# Reading the interface of a minibinder for a Blautia SMI1/KNR4 family protein

The starting design is a 92-residue minibinder that lays one strand alongside a strand of its target, an SMI1/KNR4 family protein from Blautia, and rests a helix against the target's helical surface.

Target sequence: MKLPASYKAFLSCSNGMELFCGEEGSSLVSCTIYSLKEALNQKEFWNNTPILSDPEFTYHLPILCLQDIGDITMNLQAVSEGRDDYLCYPAPDTDRFNLPFNEWLERYIVCQGHEFWFFLNP

Starting binder sequence: LSEKRLKLERETILPDDGDFAPKFNEARQILEANADELSAERRAQIAENDAHVDEAEAAGRGVSARYLLVDEDGRRYVLRFDGENITIEPAQ

Modelled complex:
Amino acid sequence: MKLPASYKAFLSCSNGMELFCGEEGSSLVSCTIYSLKEALNQKEFWNNTPILSDPEFTYHLPILCLQDIGDITMNLQAVSEGRDDYLCYPAPDTDRFNLPFNEWLERYIVCQGHEFWFFLNP
Amino acid sequence: LSEKRLKLERETILPDDGDFAPKFNEARQILEANADELSAERRAQIAENDAHVDEAEAAGRGVSARYLLVDEDGRRYVLRFDGENITIEPAQ
């Protein structure tokens, strides 16, 4: 399965990233972007967890974790189809962000870790 | 590049010939509504960036962003977004 160009670029120049973690005087939710090794380990955890091993998630790669929310996944089947809506929020209906990885990441940073996708009215 | 984890330290937004930046104005609205969740240091950084966005809008220009990262050893890097290209390079 192919990875999106922006995610491959991120993985080629970083070993994971911490956003808004442990800041004094802040109540923001932290974000941990997995290294490739961590993402693969997290995929193995999903495969071994009954509620997360549903066939729907076969081609989903967990790429980051939002504290107290859960993993955001990358639907590699959607990537292979040339779609930009491959990032998935862990909700009952498996909502999609409709943003590629590079756009999601920059927006998250400029919004200082706020859930910007709920603020937007698409 | 870095074999260690990186942490975001600071973002700096400057007037530039880049795209006009609705995402930065959108972020400002969200941050103003939630300012009490931010540290004093973050609020100061945001106020500086807001002034630069205002300057760019007044001049009819876009903005660019510089995202400063730090690793476990205190070494600094710059994160940049250029379309689908993401780069991280030493800031030194």
């Amino acid at each position: 399965m192919k990875l999106p160009a922006s995610y491959k670029a991120f993985l080629s120049c970083s070993n994971g990233m911490e956003l808004f973690c442990g800041e004094e005087g802040s109540s923001l939710v932290s974000c941990t972007i997995y290294s490739l090794k961590e993402a693969l380990n997290q995929k193995e955890f999903w495969n071994n967890t009954p509620i997360l091993s549903d066939p729907e998630f076969t081609y989903h790669l967990p790429i980051l974790c939002l504290q107290d929310i859960g993993d955001i996944t990358m639907n590699l089947q959607a990537v292979s189809e040339g779609r930009d809506d491959y990032l998935c929020y862990p909700a009952p209906d498996t909502d999609r962000f409709n943003l590629p990885f590079n756009e999601w990441l920059e927006r998250y940073i400029v919004c200082q870790g706020h859930e910007f996708w709920f603020f937007l009215n698409p | 590049l870095s074999e260690k984890r990186l942490k975001l330290e600071r973002e700096t937004i400057l007037p530039d010939d880049g795209d006009f930046a609705p995402k930065f104005n959108e972020a400002r609205q969200i941050l103003e509504a939630n300012a009490d969740e931010l540290s004093a240091e973050r609020r100061a950084q945001i106020a500086e960036n807001d002034a630069h966005v205002d300057e760019a809008e007044a001049a009819g220009r876009g903005v660019s962003a510089r995202y400063l990262l730090v690793d476990e050893d205190g070494r600094r890097y710059v994160l940049r977004f250029d379309g689908e290209n993401i780069t991280i390079e030493p800031a030194q």

Binder L6 and L8 form backbone hydrogen bonds along target G16 to E18. The binder's first helix sets F24, A27, I30 and L31 against the target between V110 and F119, while binder Y67, F81 and I86 cover the helical stretch from target F101 to V110. Salt bridges supplement this packing.

All structures and outcomes here are computed rather than measured, with each edit's effect inferred from a predicted interface. Each round edits the best binder so far, called the reference, and edits carry forward only when they improve on it.

1. The edit is A to K at position 65, in the binder's second strand, where alanine only grazes target E106. Introduced into the reference, it produces a predicted loss in binding. The lysine forms no salt bridge with E106 despite its opposite charge, and hydrogen bonds to target I33 and S27 disappear elsewhere. The site may have little room for a long side chain, and A65 stays.

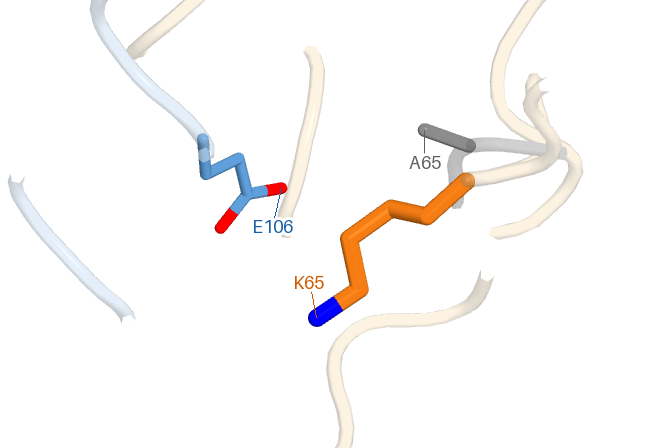
A to K at binder position 65, with the old side chain in gray, the new one in orange and target E106 in blue. The close-ups each come from a single predicted structure, whose polar contacts are dashed; the description keeps to bonds found in a majority of the models.

2. This round pairs L to M at position 1 with K to E at position 23. The terminal leucine rests on target C13, and the lysine, in the first helix, forms salt bridges with target E103 and E106. Applied to this binder, the pair is predicted to be neutral for binding. M1 only brushes target L36 and binder E23 has no steady partner, while binder S2 and K4 gain hydrogen bonds to the target backbone. Either the salt bridges matter little or the new contacts offset them. Neither edit is kept.

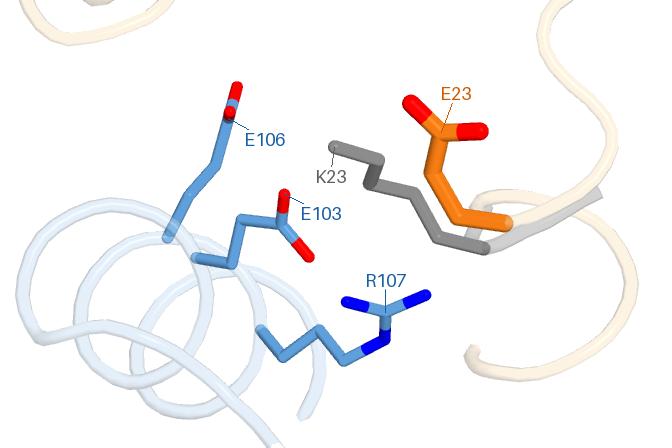
K to E at binder position 23, with target E103, E106 and R107.

3. The edit is Q to F at position 29, where the first-helix glutamine scarcely reaches target F119. If it is introduced, binding is expected to stay about the same. The new ring finds no lasting contact, probably because the position is too peripheral for added hydrophobic surface to be buried. Q29 stays.

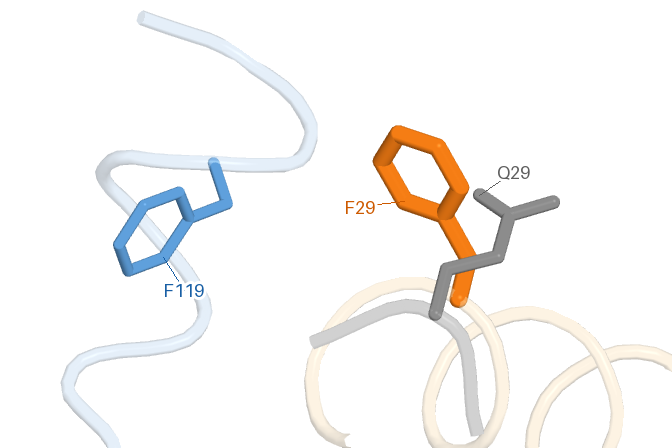
Q to F at binder position 29, with target F119.

4. The edit is A to E at position 65, again replacing the alanine that grazes target E106. Placed in the reference, it shifts predicted binding unfavorably, and by a large margin. The glutamate brings its negative charge close to that of E106, and binder L6 loses its backbone bond to target G16. Since lysine also fares poorly, size probably hurts both variants, with repulsion adding to the cost here. Alanine remains.

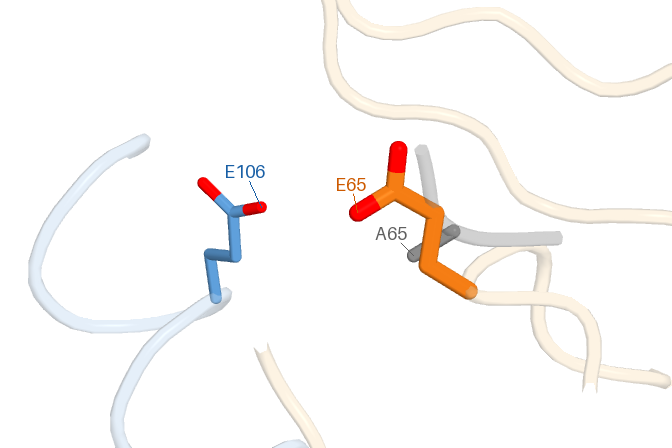
A to E at binder position 65, with target E106.

5. The edits are L to Q at position 8 and L to K at position 31. L8 pairs its backbone with target E18 and nestles against target L19, F20 and I109, while L31 lies on target C111 and Q112. Modeling suggests that the binder loses a great deal of affinity. It can no longer be placed reliably on the target, so no new contacts can be described. Putting polar groups into two packed sites is the likely cause, though their shares cannot be separated. Both leucines stay.

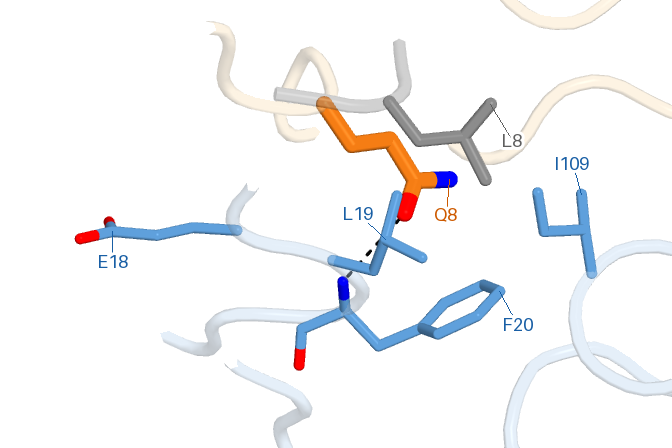
L to Q at binder position 8, with target E18, L19, F20 and I109.

6. The edits are F to W at position 24 and L to F at position 38. F24 leans on target V110, and L38, in the loop after the first helix, touches target L28 and H114. Introduced into the reference, the pair produces a large predicted gain in binding. W24 still meets V110, while F38 keeps both partners and adds target Q112. Larger aromatic side chains plausibly fill this surface more completely, although neither edit is tested alone. Both carry forward into the new reference.

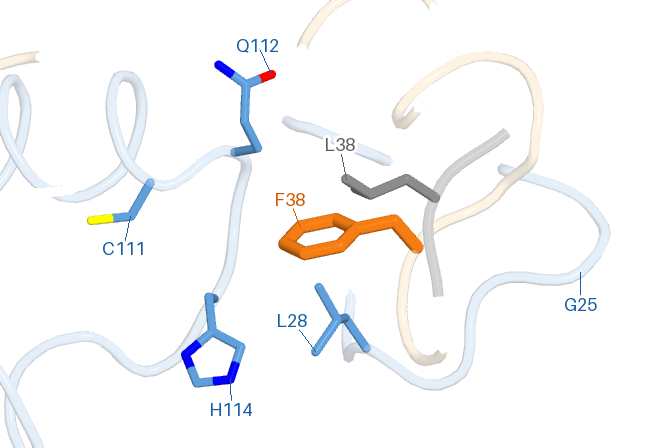
L to F at binder position 38, with target G25, L28, C111, Q112 and H114.

7. This round combines S to N at position 2 with F to L at position 38. S2 lightly touches target C13 to N15, and F38 sits against target L28, Q112 and H114. Applied to this binder, the edits are predicted to be detrimental to binding. N2 keeps the same faint contacts, whereas L38 lacks the packing against H114. This points to the phenylalanine ring as useful, though an effect at position 2 cannot be excluded. The reference stands.

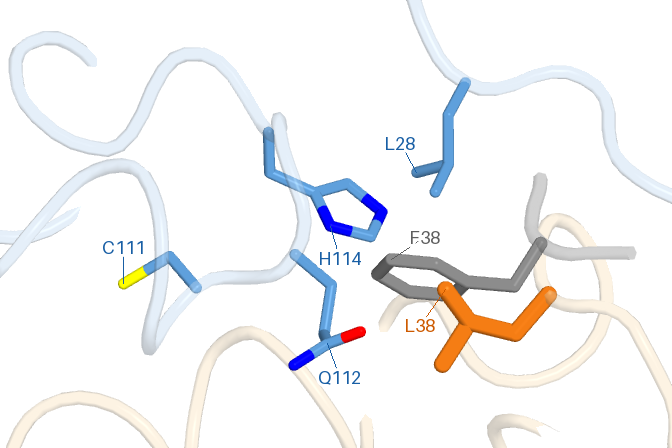
F to L at binder position 38, with target L28, C111, Q112 and H114.

8. The edits are R to Y at position 5 and E to N at position 11. R5 lies over target G16 and E18 and forms a salt bridge with target E38, while E11 hydrogen-bonds to target Q112. If both are introduced, binding is expected to stay about the same. Y5 preserves the packing and trades the salt bridge for a hydrogen bond to E18, and N11 still bonds to Q112. The replacements seem to do comparable jobs, and neither is kept.

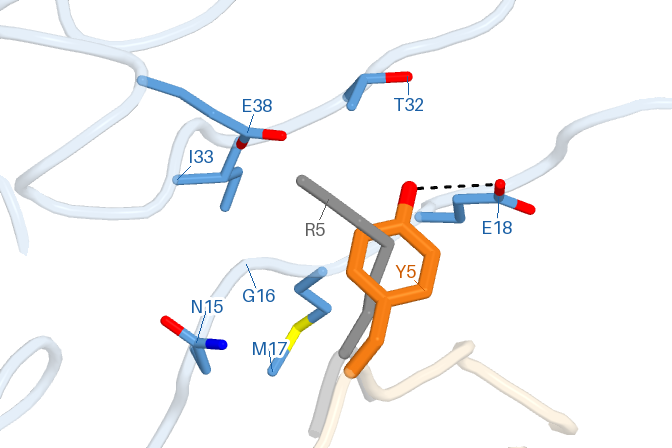
R to Y at binder position 5, with target residues including G16, E18 and E38.

9. The edits are K to S at position 4 and F to R at position 81. K4 shares a backbone hydrogen bond with target N15, and F81, in the third strand, covers target L105, E106 and I109. Placed in the reference, the pair shifts predicted binding unfavorably. S4 only skims N15. R81 touches target N102 and forms a salt bridge with E106, but leaves L105 and I109. The new charge pair apparently fails to repay what is lost across the two sites, and both edits are dropped.

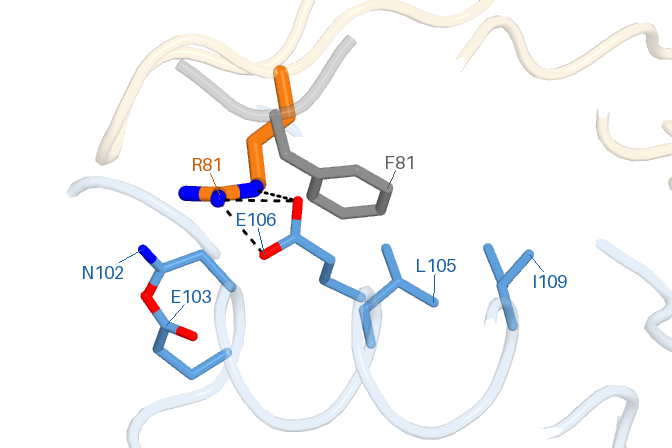
F to R at binder position 81, with target N102, E103, L105, E106 and I109.

10. The edit is F to W at position 81, replacing the same ring over target L105, E106 and I109. Modeling suggests that the binder loses affinity. W81 keeps all those partners and hydrogen-bonds to the backbone of target N102, but binder G83 loses its own bond to N102, and binder K4 its bond to target N15. The bulkier ring may disturb the surrounding fit, so a side chain can gain contacts while the design suffers. F81 stays.

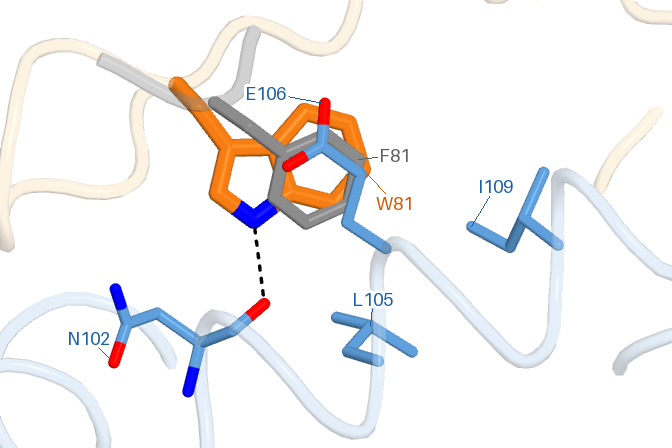
F to W at binder position 81, with target N102, L105, E106 and I109.

11. The edit is E to I at position 26, in the first helix, where glutamate makes only glancing contact with target R107 and L120 in this reference. Introducing it produces no net change in predicted binding. I26 settles against L120, and binder A27 gains packing while binder L6 loses some. These small changes may cancel, and E26 stays.

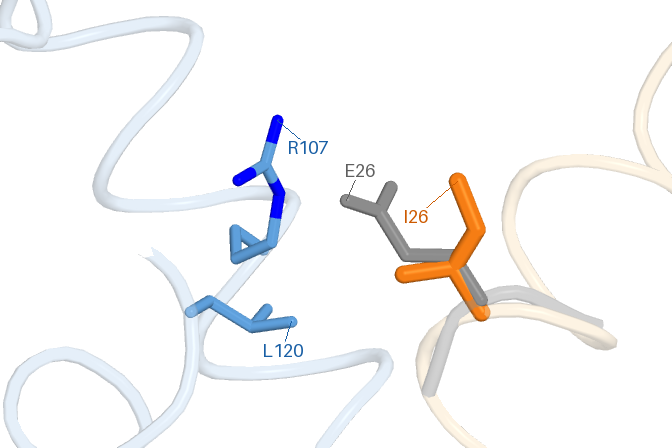
E to I at binder position 26, with target R107 and L120.

12. The edits are I to K at position 30 and E to D at position 37. I30 contacts target H114, F116, F119 and L120, while E37 has a backbone bond to target S27 and rests on target L28. Applied to this binder, the pair is predicted to be neutral. K30 retains only F119, but D37 adds hydrogen bonds to S27 and H114. A polar gain may balance a packing loss, so this does not show that I30 is dispensable. Neither edit carries forward.

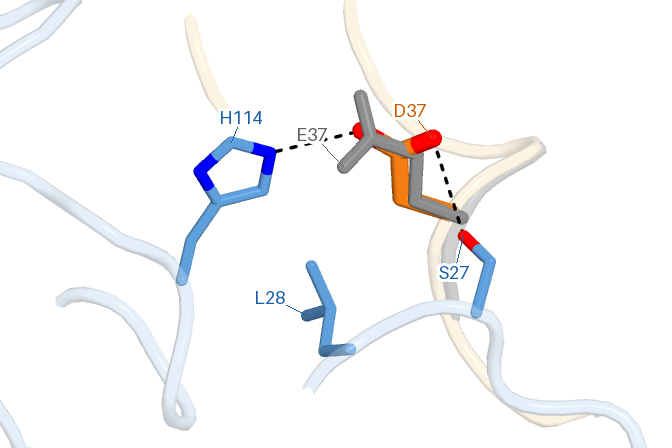
E to D at binder position 37, with target S27, L28 and H114.

13. This round joins N to L at position 49 with F to N at position 81. N49, in the second helix, just reaches target Q112, and F81 lies on target L105, E106 and I109. If both are introduced, binding is expected to stay about the same. L49 remains marginal, while N81 hydrogen-bonds to target N102, E103 and E106. A compact polar residue may make up for lost hydrophobic packing where the larger arginine and tryptophan fit less easily, though L49 could also contribute. The reference is unchanged.

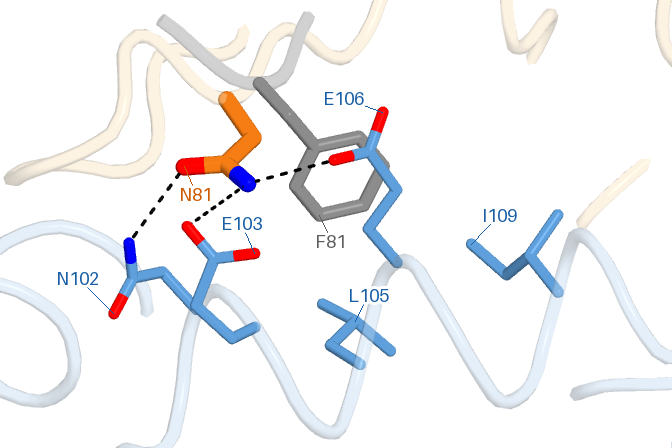
F to N at binder position 81, with target N102, E103, L105, E106 and I109.

14. The edit is E to D at position 84, a loop residue in faint contact with target S6 and N102. Placed in the reference, it leaves predicted binding where it was. Aspartate has the same charge and the same faint contacts, so shortening the side chain probably changes little for the target. E84 stays.

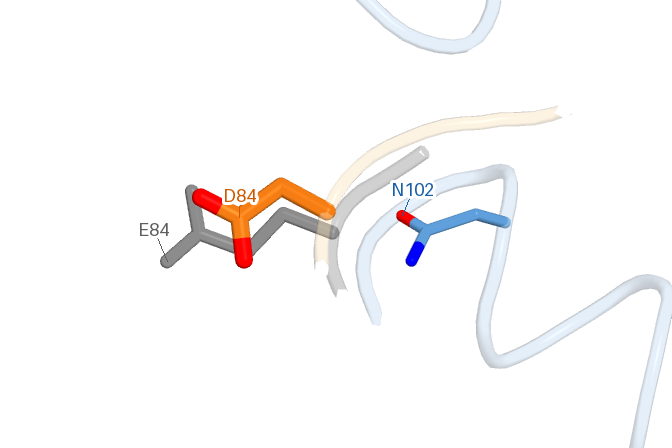
E to D at binder position 84, with target N102.

15. The edit is E to Q at position 26, removing the charge from a residue that brushes target R107 and L120. Modeling suggests that the binder retains its affinity. Q26 has no persistent target contact. Together with the isoleucine result, this implies that little depends on the position, and the edit is not kept.

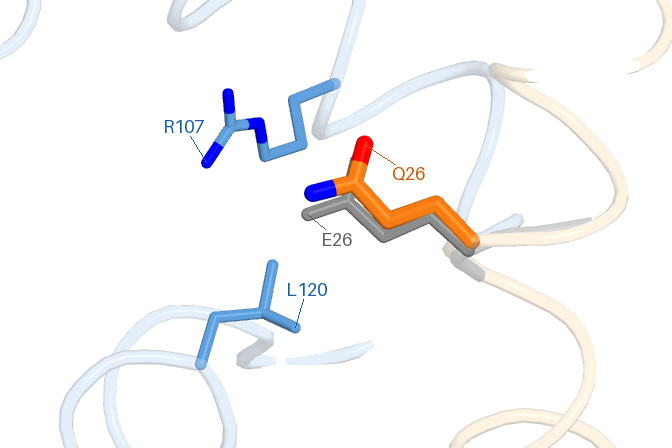
E to Q at binder position 26, with target R107 and L120.

16. The edits are E to P at position 11 and I to L at position 46. Both old residues meet target Q112, E11 through a hydrogen bond and I46 through packing. Introduced into the reference, the pair produces a predicted loss in binding. P11 touches target I109 and Q112 without the hydrogen bond, L46 has no steady contact, and binder L31 also leaves Q112. A looser hold on Q112 may be responsible, as may proline's poor fit in a strand. Both edits are set aside.

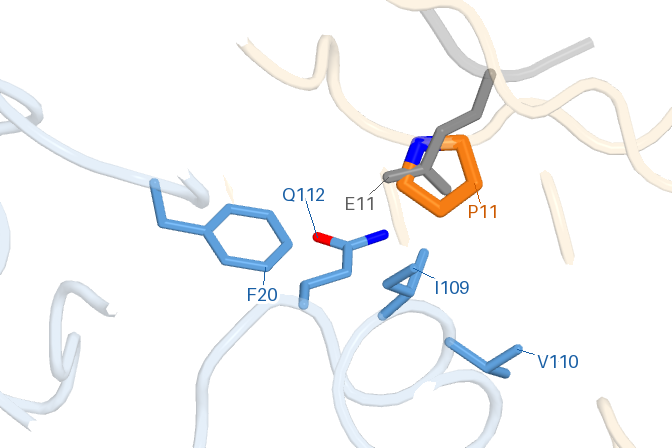
E to P at binder position 11, with target F20, I109, V110 and Q112.

17. The edit is L to F at position 6, in the first strand, where leucine lies against target S14 and M17 and forms backbone bonds with target G16 and E18. Applied to this binder, it is predicted to be beneficial for binding. F6 keeps the same partners, while binder L8 and E11 gain packing on target I109 and V110, respectively. The ring may fill its space better, although the contacts alone do not settle the reason. This variant becomes the reference.

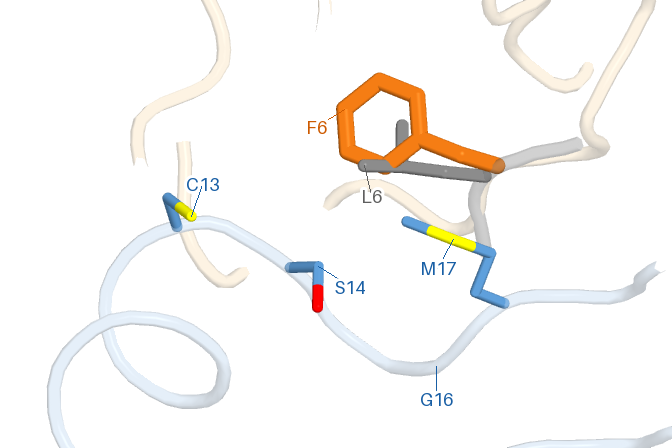
L to F at binder position 6, with target C13, S14, G16 and M17.

18. The edit is E to Q at position 26, now in a reference where the glutamate forms a salt bridge with target R107. If it is introduced, binding is expected to stay about the same. Q26 loses the bridge and finds no stable replacement. Salt bridges open to water often contribute little net energy, which may be the case here. E26 stays.

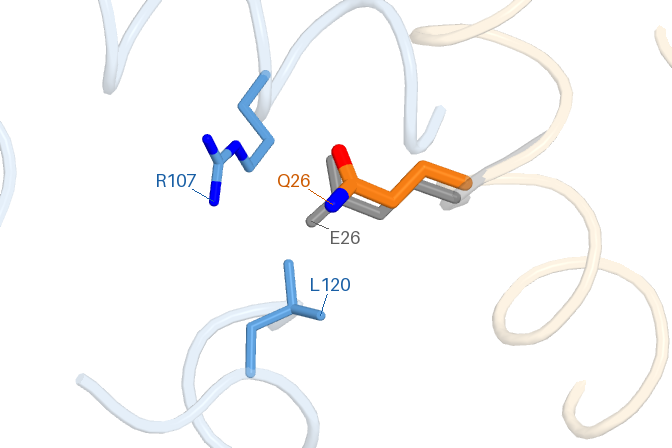
E to Q at binder position 26, shown beside target R107 and L120.

The best design in this ranked series comes from round 17. It differs from the start by L to F at position 6, F to W at position 24 and L to F at position 38. Its interface is modeled with confidence, and its predicted binding is far better than that of the start.

Best binder sequence: LSEKRFKLERETILPDDGDFAPKWNEARQILEANADEFSAERRAQIAENDAHVDEAEAAGRGVSARYLLVDEDGRRYVLRFDGENITIEPAQ

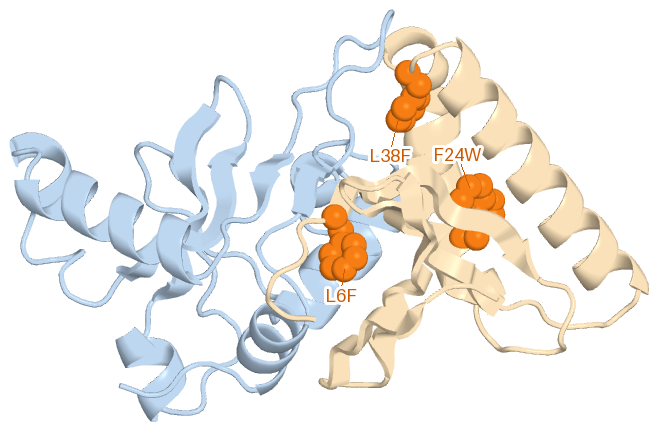
The whole final complex, with the target in pale blue, the binder in pale orange and the side chains that differ from the start as orange spheres.

For this target, the predictions favor a binder that pairs its backbone along target N15 to E18 and supports that pairing with hydrophobic side chains: phenylalanine at position 6 against target S14 and M17, and leucine at 8 against target L19, F20 and I109. They also favor the aromatic pair of W24, on target V110, and F38, on target L28 and Q112. Binder E11, L31, R42 and I46 complete the surroundings of Q112 and appear worth preserving. Beside target E106, position 65 does best as a small alanine. Position 81 suits phenylalanine, with asparagine a possible alternative.

The predictions disfavor lysine and especially glutamate at binder position 65, tryptophan at 81, and polar residues at 8 and 31 together. Arginine at 81 and proline at 11 are also suspect, though each appears only alongside another edit. The substitutions tried at 26, 29 and 84 make little computed difference. Overall, the predictions favor well-fitted hydrophobic and aromatic packing at sites already in contact with the target over adjustments to charge at the rim.